# Reading a Three-Helix Minibinder Against a Helix-Turn-Helix Protein

The target is a helix-turn-helix domain protein from Pseudomonas; the sequence used here may be one domain of it. Proteins with this fold commonly bind DNA. The binder is a 70-residue minibinder built from three helices joined by short loops.

Target sequence: MTPQSVNSDSPHAHMQPLGGLSSWQERRAKELMLREIGSCVRISEIAEQCNLSRSHFSRAFKKNTGCSPQDWLLRMKIEKAKSLLTTWIPITEVVYECGFADHSHFTRTFSRLEGVPPKVWRRAFHHVIASTHLQTPVINPGTPNRRVRESAADSLRQARAHELRA

Starting binder sequence: MSERERLLQRVRDALARLMGPSPSGEAWAERIFAGARRGMSIAELRRRVRQFEQAAEALDEFAERVLSRQ

Folding the sequences together gives this model.
């Protein structure tokens, strides 16, 4: 019985997720993605910085983070978009600054992750600012309640309270 | 250096944090600068500068959270 488990069987595996990236590799990959949100960074280039093939990197990154590098990067791009949407930068510029090739792709991705189109999100943000005081608006579609029927203000406070728990 | 020029430098700094040192960030800084030259009030300029700084701060805080959590 030589199961020798696959290639993931090493004493060092206990210091990192099984088959995943080391803490250093994960942080490095995230730093590169965050720094390059607005550019055309390729996942293969990030994998190269970790000395991994693209496919190996993708599997290991998903093991560590719960989602693929491409999906993770899209989520970060949408977070940057929300920050820009809190200003008066035209949405056409937001699209390009977040590294999207065209408006249609941006709008579909934003709507999928945030639950509302970018224009609607921007309007909701400015409505909150006009009626109350700022705080970091609910920019986080990770709040499961993407259908906020109550008010944007309630959503913003709810999301912020959850973040402060961490 | 005048307050107006100081505020415009703060916009450049905030845009560099938001967009990185990119042509788009420079173009936006130039648009804000052009508006200030055309008589934008100091109060309005401060408000625009604060919007960009708050956006940059929020993005930086988000980035730090995702780097430290995972």
């Amino acid at each position: 019985m030589t199961p020798q488990s696959v290639n993931s069987d090493s004493p060092h595996a206990h210091m990192q997720p099984l088959g995943g990236l080391s803490s250093w590799q994960e942080r490095r990959a995230k730093e590169l993605m965050l720094r390059e949100i607005g550019s055309c960074v390729r996942i293969s280039e990030i994998a190269e910085q970790c000395n991994l093939s693209r496919s190996h990197f993708s599997r290991a990154f998903k093991k560590n983070t719960g989602c693929s590098p491409q999906d993770w990067l899209l989520r970060m791009k949408i977070e940057k978009a929300k920050s820009l949407l809190t200003t008066w930068i035209p949405i056409t510029e937001v699209v390009y600054e977040c590294g999207f090739a065209d408006h249609s792709h941006f709008t579909r991705t934003f709507s999928r992750l945030e639950g509302v189109p970018p224009k609607v999100w921007r309007r909701a943000f400015h409505h909150v600012i006009a009626s109350t005081h700022l705080q970091t608006p609910v920019i986080n579609p990770g709040t499961p309640n993407r259908r906020v029927r109550e008010s944007a203000a309630d959503s913003l406070r709810q999301a912020r309270a959850h973040e402060l728990r961490a | 250096m005048s307050e107006r020029e100081r505020l415009l430098q703060r916009v450049r700094d905030a845009l560099a944090r938001l967009m990185g040192p990119s042509p788009s960030g420079e173009a936006w800084a130039e648009r804000i600068f052009a508006g200030a030259r055309r008589g934008m009030s100091i109060a309005e300029l401060r408000r625009r500068v604060r919007q960009f700084e708050q956006a940059a701060e929020a993005l930086d805080e988000f980035a730090e959270r995702v780097l430290s959590r995972q």

All structures and outcomes here are computed, not measured. Every effect described below comes from an interface score given by a structure prediction model, and no experiment has confirmed any of them.

## The site and the starting interface

The target offers a mostly helical surface with a loop running through it. Its greasy patches come from L34, W72, M76 and L84 on helices, and from W88 and I89 in the loop. Around them sit charged residues: the acids E26, E31, E79, E93 and E97, and the bases R27, K30 and K80. A binder therefore has to cover hydrophobic surface while coping with charge at its edges.

In the starting model, binder helix 3 does much of this work. F52 lies against the target's T87, W88 and I89, L59 against K80, F62 against M76 and E79, and V66 against W72 and M76. L67 rests on K30, E31 and L34, and its backbone hydrogen bonds to R27. R48 packs against W88, and Q51 hydrogen bonds to it.

Helix 2 contributes W28 and I32, both near the target's W88. At the end of helix 1, L18 covers L84 and makes a backbone hydrogen bond to K80. In the loop that follows, M19 sits against E97.

Each mutant below is compared with the parent, meaning the best design so far. A replacement is carried forward only when its mutant becomes the new parent.

## M19F

This replacement puts a phenylalanine where the parent has methionine, in the loop between binder helices 1 and 2. The mutant is strongly disfavored by the calculation, and the parent stays as it is. In the parent, M19 packs against the target's E97. The mutant gives no reliably placed interface, so there are no new contacts to read. The ring is bulkier and stiffer than methionine's flexible chain, and it may not fit in this setting, but that is only an inference.

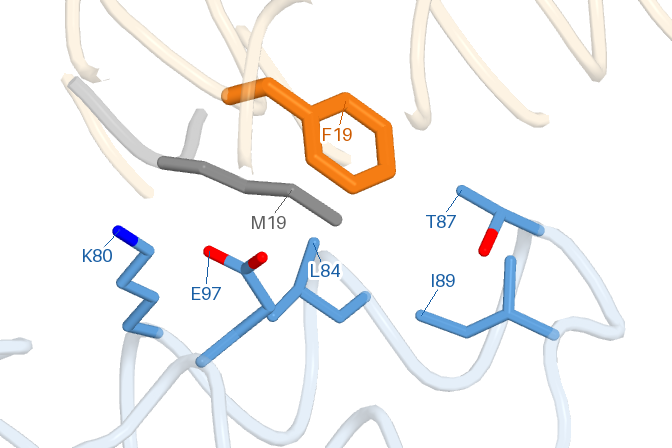
Close-up of M19F, with the old side chain in gray, the new one in orange, and the target's K80, L84, T87, I89 and E97 in blue. In every panel, a dashed line is a polar contact in that particular model; some don't hold up in repeat predictions, and the text doesn't count them.

## F52L

Here a leucine takes the place of phenylalanine in the middle of binder helix 3. The mutant outperforms the parent in silico and becomes the new parent. Both side chains pack against the same three target residues, T87, W88 and I89, so position 52 keeps its role with a smaller, non-aromatic group. The binder also shifts in its pose. Q51 now packs on T87, L59 reaches S83 and Q70 reaches E26, while the backbone hydrogen bond from V66 to K30 disappears. A plausible inference is that the smaller side chain lets the helix settle more comfortably.

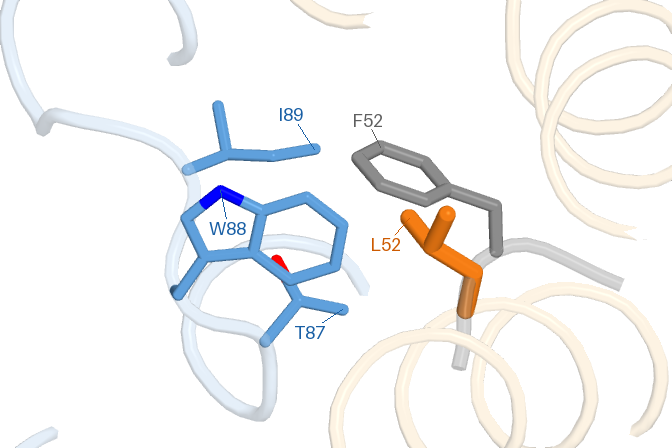
Close-up of F52L beside the target's T87, W88 and I89.

## W28A

The large aromatic tryptophan on binder helix 2 is cut back to alanine. This mutant is expected to be a stronger binder than its parent, so A28 is carried forward together with L52. In the parent, W28 packs against the target's I89 and E93; A28 makes only slight contact with E93. Elsewhere, the binder's M40 gains packing on W88, while A55 loses S83 and Q70 loses E26. Counting contacts would not predict this gain. Perhaps the tryptophan was too bulky for its place, and removing it eases the fit.

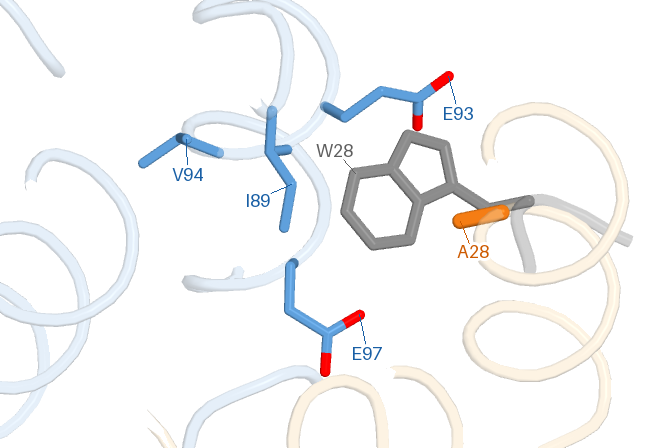
Close-up of W28A near the target's I89, E93, V94 and E97.

## L18I

At the end of binder helix 1, leucine becomes isoleucine, a side chain of the same size with its branch closer to the backbone. The replacement is expected to reduce affinity by a large margin, and the parent is kept. Both residues pack on the target's L84, but the parent's backbone hydrogen bond from L18 to K80 is gone. The pose shifts too, and A55 picks up a backbone hydrogen bond to S83 that evidently does not compensate. The change in branching may disturb the local backbone, which would fit the lost bond.

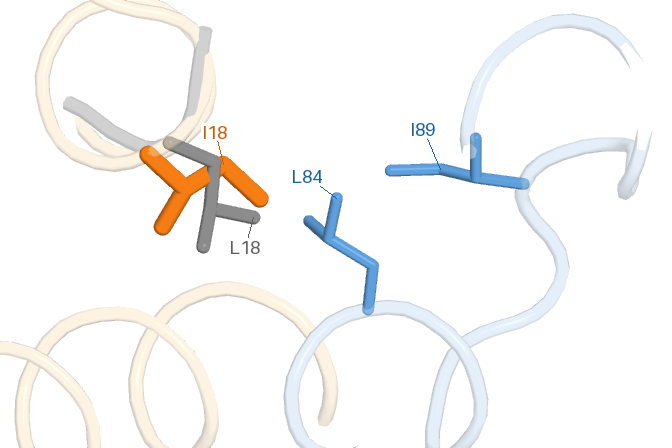
Close-up of L18I with the target's L84 and I89.

## R31N

On binder helix 2, a long, positively charged arginine gives way to a short, neutral asparagine. The mutant falls far below the parent in the predicted ranking and is dropped. In the parent, R31 forms a salt bridge with the target's E93. The model finds no dependable arrangement for N31, so its new surroundings cannot be described. The likely reason is charge: asparagine is polar but cannot pair with the acid as arginine does.

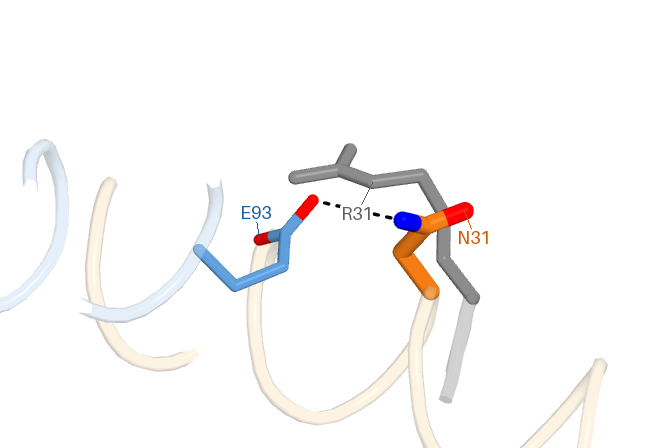
Close-up of R31N facing the target's E93.

## M19F, on the current parent

The methionine-to-phenylalanine replacement at loop position 19 is tried once more, now in a binder that carries A28 and L52. This time the mutant is favored by the calculation and becomes the parent. M19 packs on the target's E97 alone; F19 covers both I89 and E97, and the neighboring G20 gains a backbone hydrogen bond to E97. The aromatic ring probably helps by covering greasy I89.

The same replacement did badly in the starting binder, so its value depends on context. The W28A change removed a side chain that had also packed on I89, which may have made room for F19. Since F52L had changed as well, the trials do not show which of the two matters.

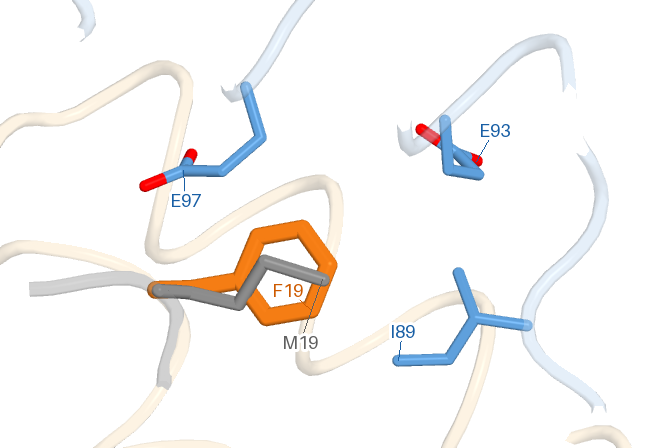
Close-up of M19F in the A28 and L52 background, with the target's I89, E93 and E97.

## R50E

This replacement reverses the charge at position 50 on binder helix 3, from arginine to glutamate. The predicted ranking is essentially unchanged, and the parent is retained. R50 only grazes the target's T136, and E50 has no lasting contact at all. With so little touching the target here, even a reversal of charge has little to act on.

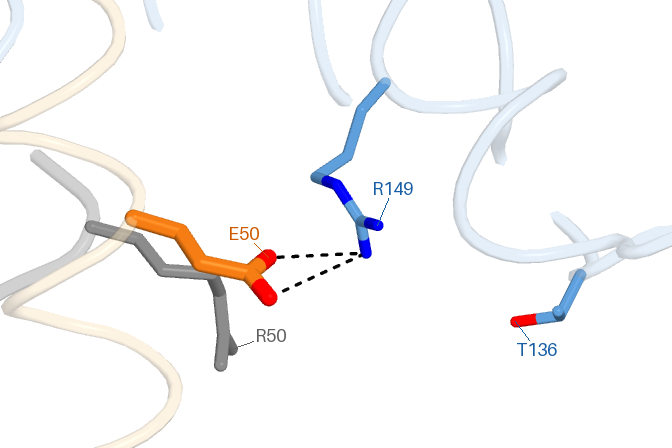
Close-up of R50E near the target's T136 and R149.

## L59M

Also on binder helix 3, leucine is exchanged for the more flexible methionine. The calculation sees no real difference between mutant and parent, so the parent stands. L59 packs on the target's K80 and S83, and M59 does exactly the same. Both are hydrophobic and of similar size, which probably explains the even result.

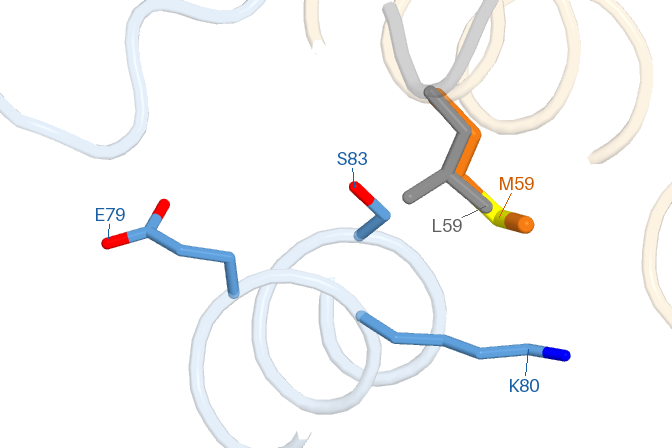
Close-up of L59M against the target's E79, K80 and S83.

## R48V

Near the start of binder helix 3, arginine is replaced by the shorter, uncharged valine. The mutant underperforms its parent in silico, though not as severely as L18I or R31N, and it is not kept. Both R48 and V48 pack on the target's W88, and L52 even gains contact with that tryptophan. The contacts therefore do not account for the loss. Arginine's greater length or its charge may matter, but the model does not show how.

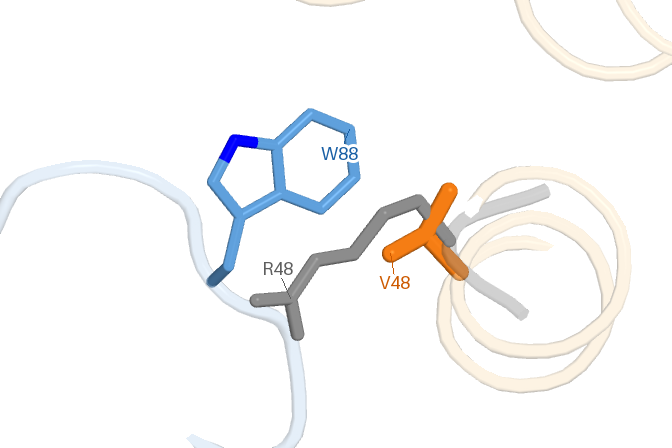
Close-up of R48V beside the target's W88.

## L52W

Position 52 changes again, this time from leucine to tryptophan, the largest side chain available. The mutant is expected to be a much weaker binder, and L52 stays. In the parent, L52 packs on the target's T87 and I89. With W52, the predicted interface is too uncertain to interpret. Size is the natural suspect, since the smaller leucine also did better than phenylalanine at this position.

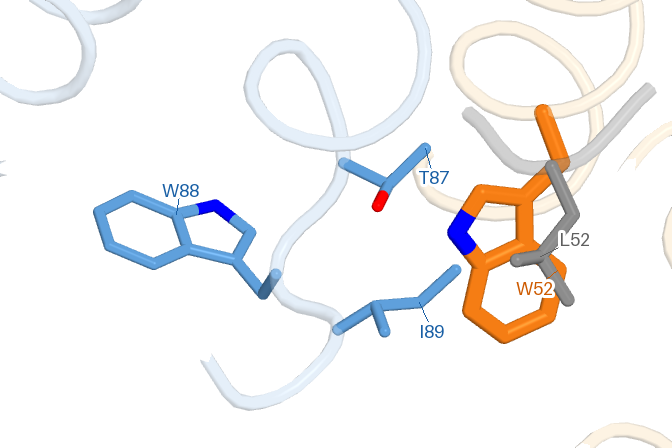
Close-up of L52W with the target's T87, W88 and I89.

## L67F

Near the end of binder helix 3, leucine becomes phenylalanine, trading a compact aliphatic group for a flat ring. The calculation disfavors this mutant heavily, and the parent is unchanged. F67 still packs on the target's R27, K30, E31 and L34, just as L67 does. What vanishes is the backbone hydrogen bond from position 67 to R27. The larger ring may push the backbone out of place, although L52 also gains contact with W88 elsewhere.

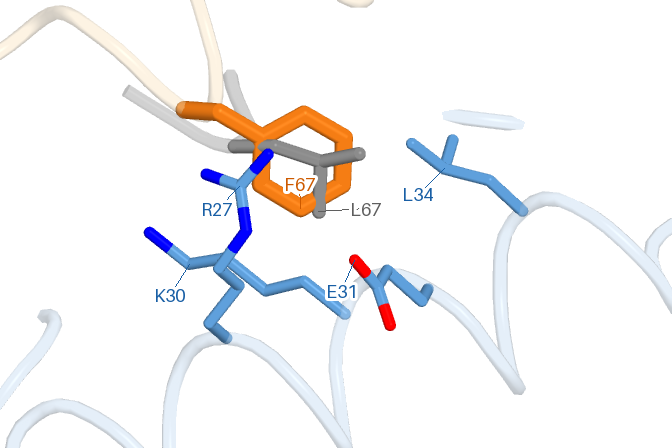
Close-up of L67F among the target's R27, K30, E31 and L34.

## L52N

Asparagine now replaces leucine at position 52, swapping a hydrophobic side chain for a polar one of similar size. Affinity is expected to drop sharply, so the parent is kept. L52 packs on the target's T87 and I89; N52 loses I89 and only brushes T87. Other binder residues move in, with L15 touching I89, F19 touching E93 and I32 touching P90, but the prediction still falls. A polar group is a poor partner for greasy I89, which is the simplest explanation.

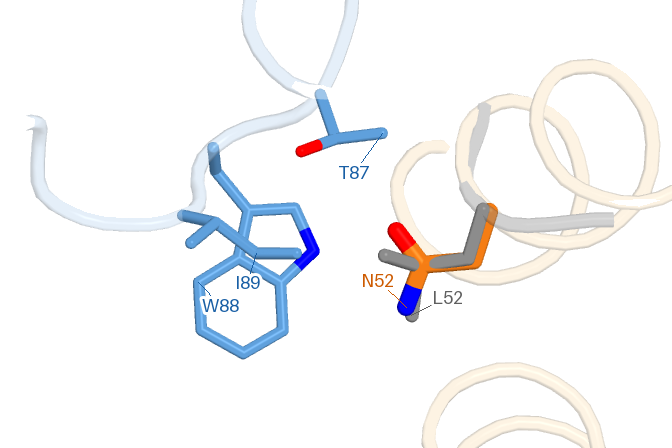
Close-up of L52N with the target's T87, W88 and I89.

## L59I

Position 59 is revisited with isoleucine, another aliphatic side chain of the same size as leucine. Mutant and parent come out level, and the parent remains. Both residues pack on the target's K80 and S83, and F19 additionally touches E93 in the mutant. As with methionine, preserving a medium-sized hydrophobic group seems to be enough.

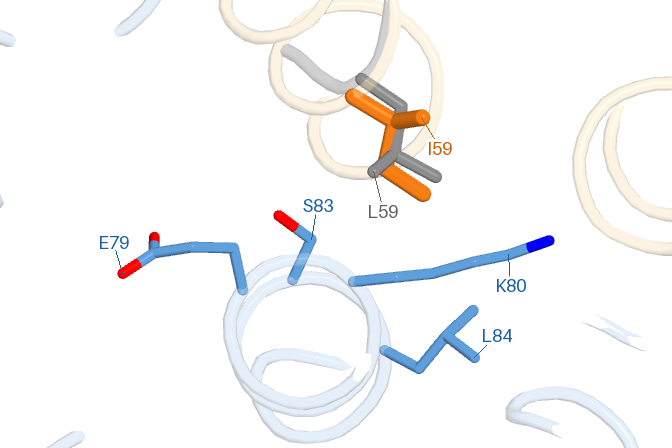
Close-up of L59I near the target's E79, K80, S83 and L84.

## Q70R

At the binder's last residue, a neutral glutamine is replaced by a positively charged arginine. The prediction barely moves, and the parent is retained. Q70 hydrogen bonds to the target's S23, while R70 has no lasting contact. Losing that bond without a penalty suggests it contributes little, as might be expected at a loose chain end.

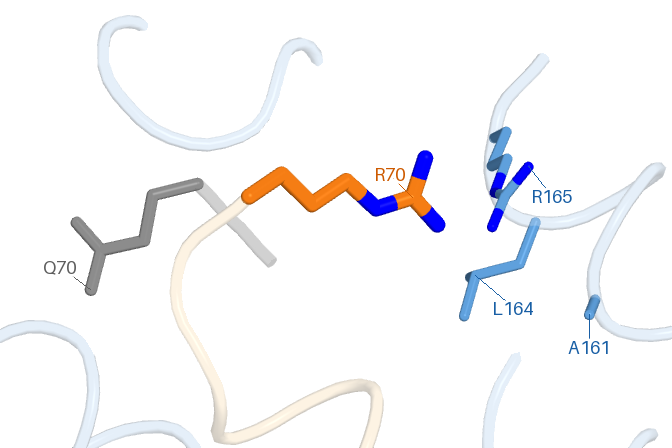
Close-up of Q70R, with the old binder laid onto the new pose and the target's A161, L164 and R165 shown.

## L67D

Leucine 67 is replaced by aspartate, which is smaller and negatively charged. The mutant ranks far behind the parent and is discarded. L67 packs on the target's R27, K30, E31 and L34, and its backbone hydrogen bonds to R27. For D67 the model offers no trustworthy interface. Putting a charge where a greasy side chain covers L34 is the likely problem, even with the basic residues R27 and K30 nearby.

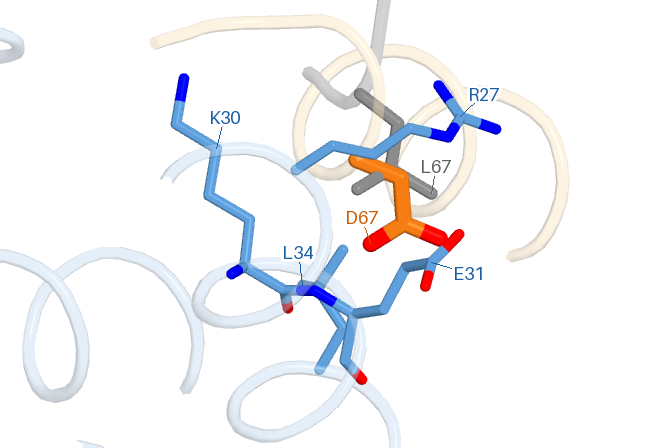
Close-up of L67D, with the mutant laid onto the parent's pose and the target's R27, K30, E31 and L34 shown.

## R69Q

In the binder's C-terminal loop, arginine is changed to glutamine, which removes a positive charge. The two designs are predicted to perform alike, and the parent is kept. R69 makes only faint contact with the target's E26 and K30, and Q69 makes none that lasts. A residue this loosely engaged appears to have little influence.

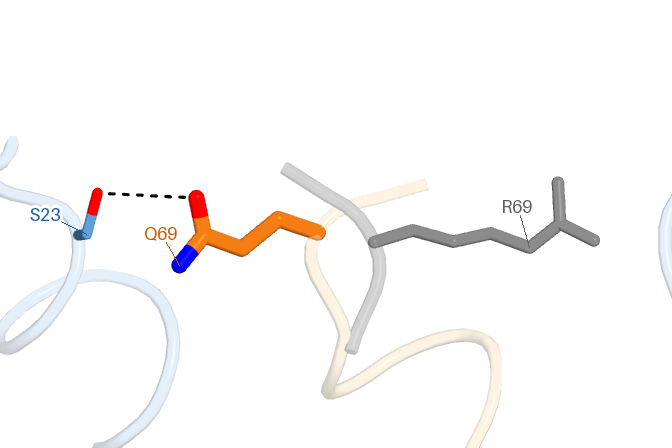
Close-up of R69Q near the target's S23.

## V66L

On binder helix 3, valine is extended to leucine, a modest increase in size with no change in polarity. The mutant is expected to be a far weaker binder, and V66 stays. V66 packs on the target's W72 and M76; L66 keeps both and adds L34. The contact list gives no reason for the loss. Since the main change is added bulk, crowding is a reasonable inference, but the model does not demonstrate it.

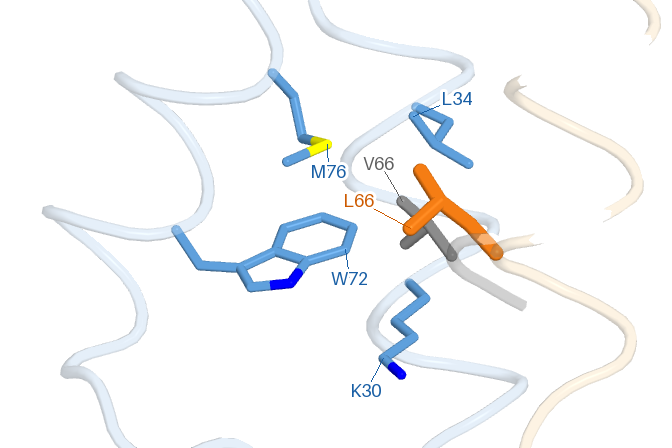
Close-up of V66L with the target's K30, L34, W72 and M76.

## F19R

At loop position 19, the aromatic phenylalanine is replaced by a long, positively charged arginine. The calculation strongly disfavors the mutant, and the parent is left unchanged. F19 packs on the target's I89 and E97, whereas R19 has no stable contact, and the whole binder adopts a different pose. An arginine might have been expected to pair with acidic E97, but the model shows no such pairing. The loss of hydrophobic cover over I89 is the more likely cause.

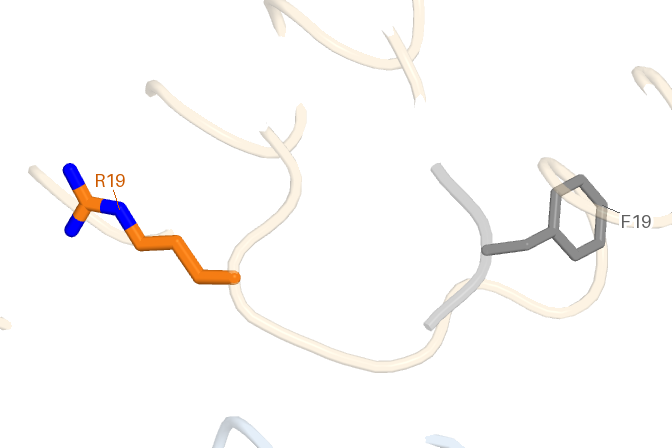
Close-up of F19R, with the old binder laid onto the new pose and no target residue close enough to be drawn.

## The best design

The overall best design carries three replacements relative to the start: M19F, W28A and F52L. It is expected to be a much stronger binder than the starting design, and its interface is predicted with confidence.

Final binder sequence: MSERERLLQRVRDALARLFGPSPSGEAAAERIFAGARRGMSIAELRRRVRQLEQAAEALDEFAERVLSRQ

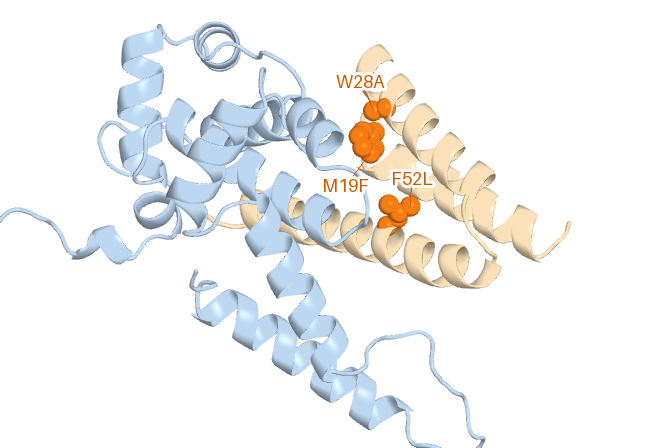
The whole final complex, with the target in pale blue, the binder in pale orange, and the side chains that differ from the start as orange spheres.

## What this target wants from a binder

The predictions favor a helix 3 that presents fitted, medium-sized hydrophobic side chains. Position 52, facing the target's T87 and I89, does best with leucine: phenylalanine and tryptophan are too large, and asparagine is too polar. Position 66, against W72 and M76, favors valine over leucine. Position 67, over L34 and the charged residues around it, favors leucine over both phenylalanine and aspartate. Position 59 is more forgiving, and leucine, isoleucine and methionine serve equally well beside K80 and S83.

Leucine is also preferred at position 18, where its backbone bonds to K80; isoleucine loses that bond. Phenylalanine suits position 19, covering I89 and E97, but only in a binder that already has A28 and L52. Which of those two makes the difference is unresolved. At position 28, small alanine is preferred over tryptophan.

Charge matters in specific places. Arginine at position 31 pairs with the target's E93, and replacing it with asparagine is costly. Arginine at position 48, beside W88, is preferred over valine for reasons the contacts leave open. Positions 50, 69 and 70 tolerate the replacements tried, so they are reasonable places to vary for other purposes.

The things to avoid are extra bulk in the tight spots at 52, 66 and 67, polar or charged groups where the binder covers I89 and L34, and the loss of the positive charge facing E93. Other contacts, such as F62 on M76 and E79 or I32 on W88, belong to the predicted interface but were never varied, so their importance remains untested.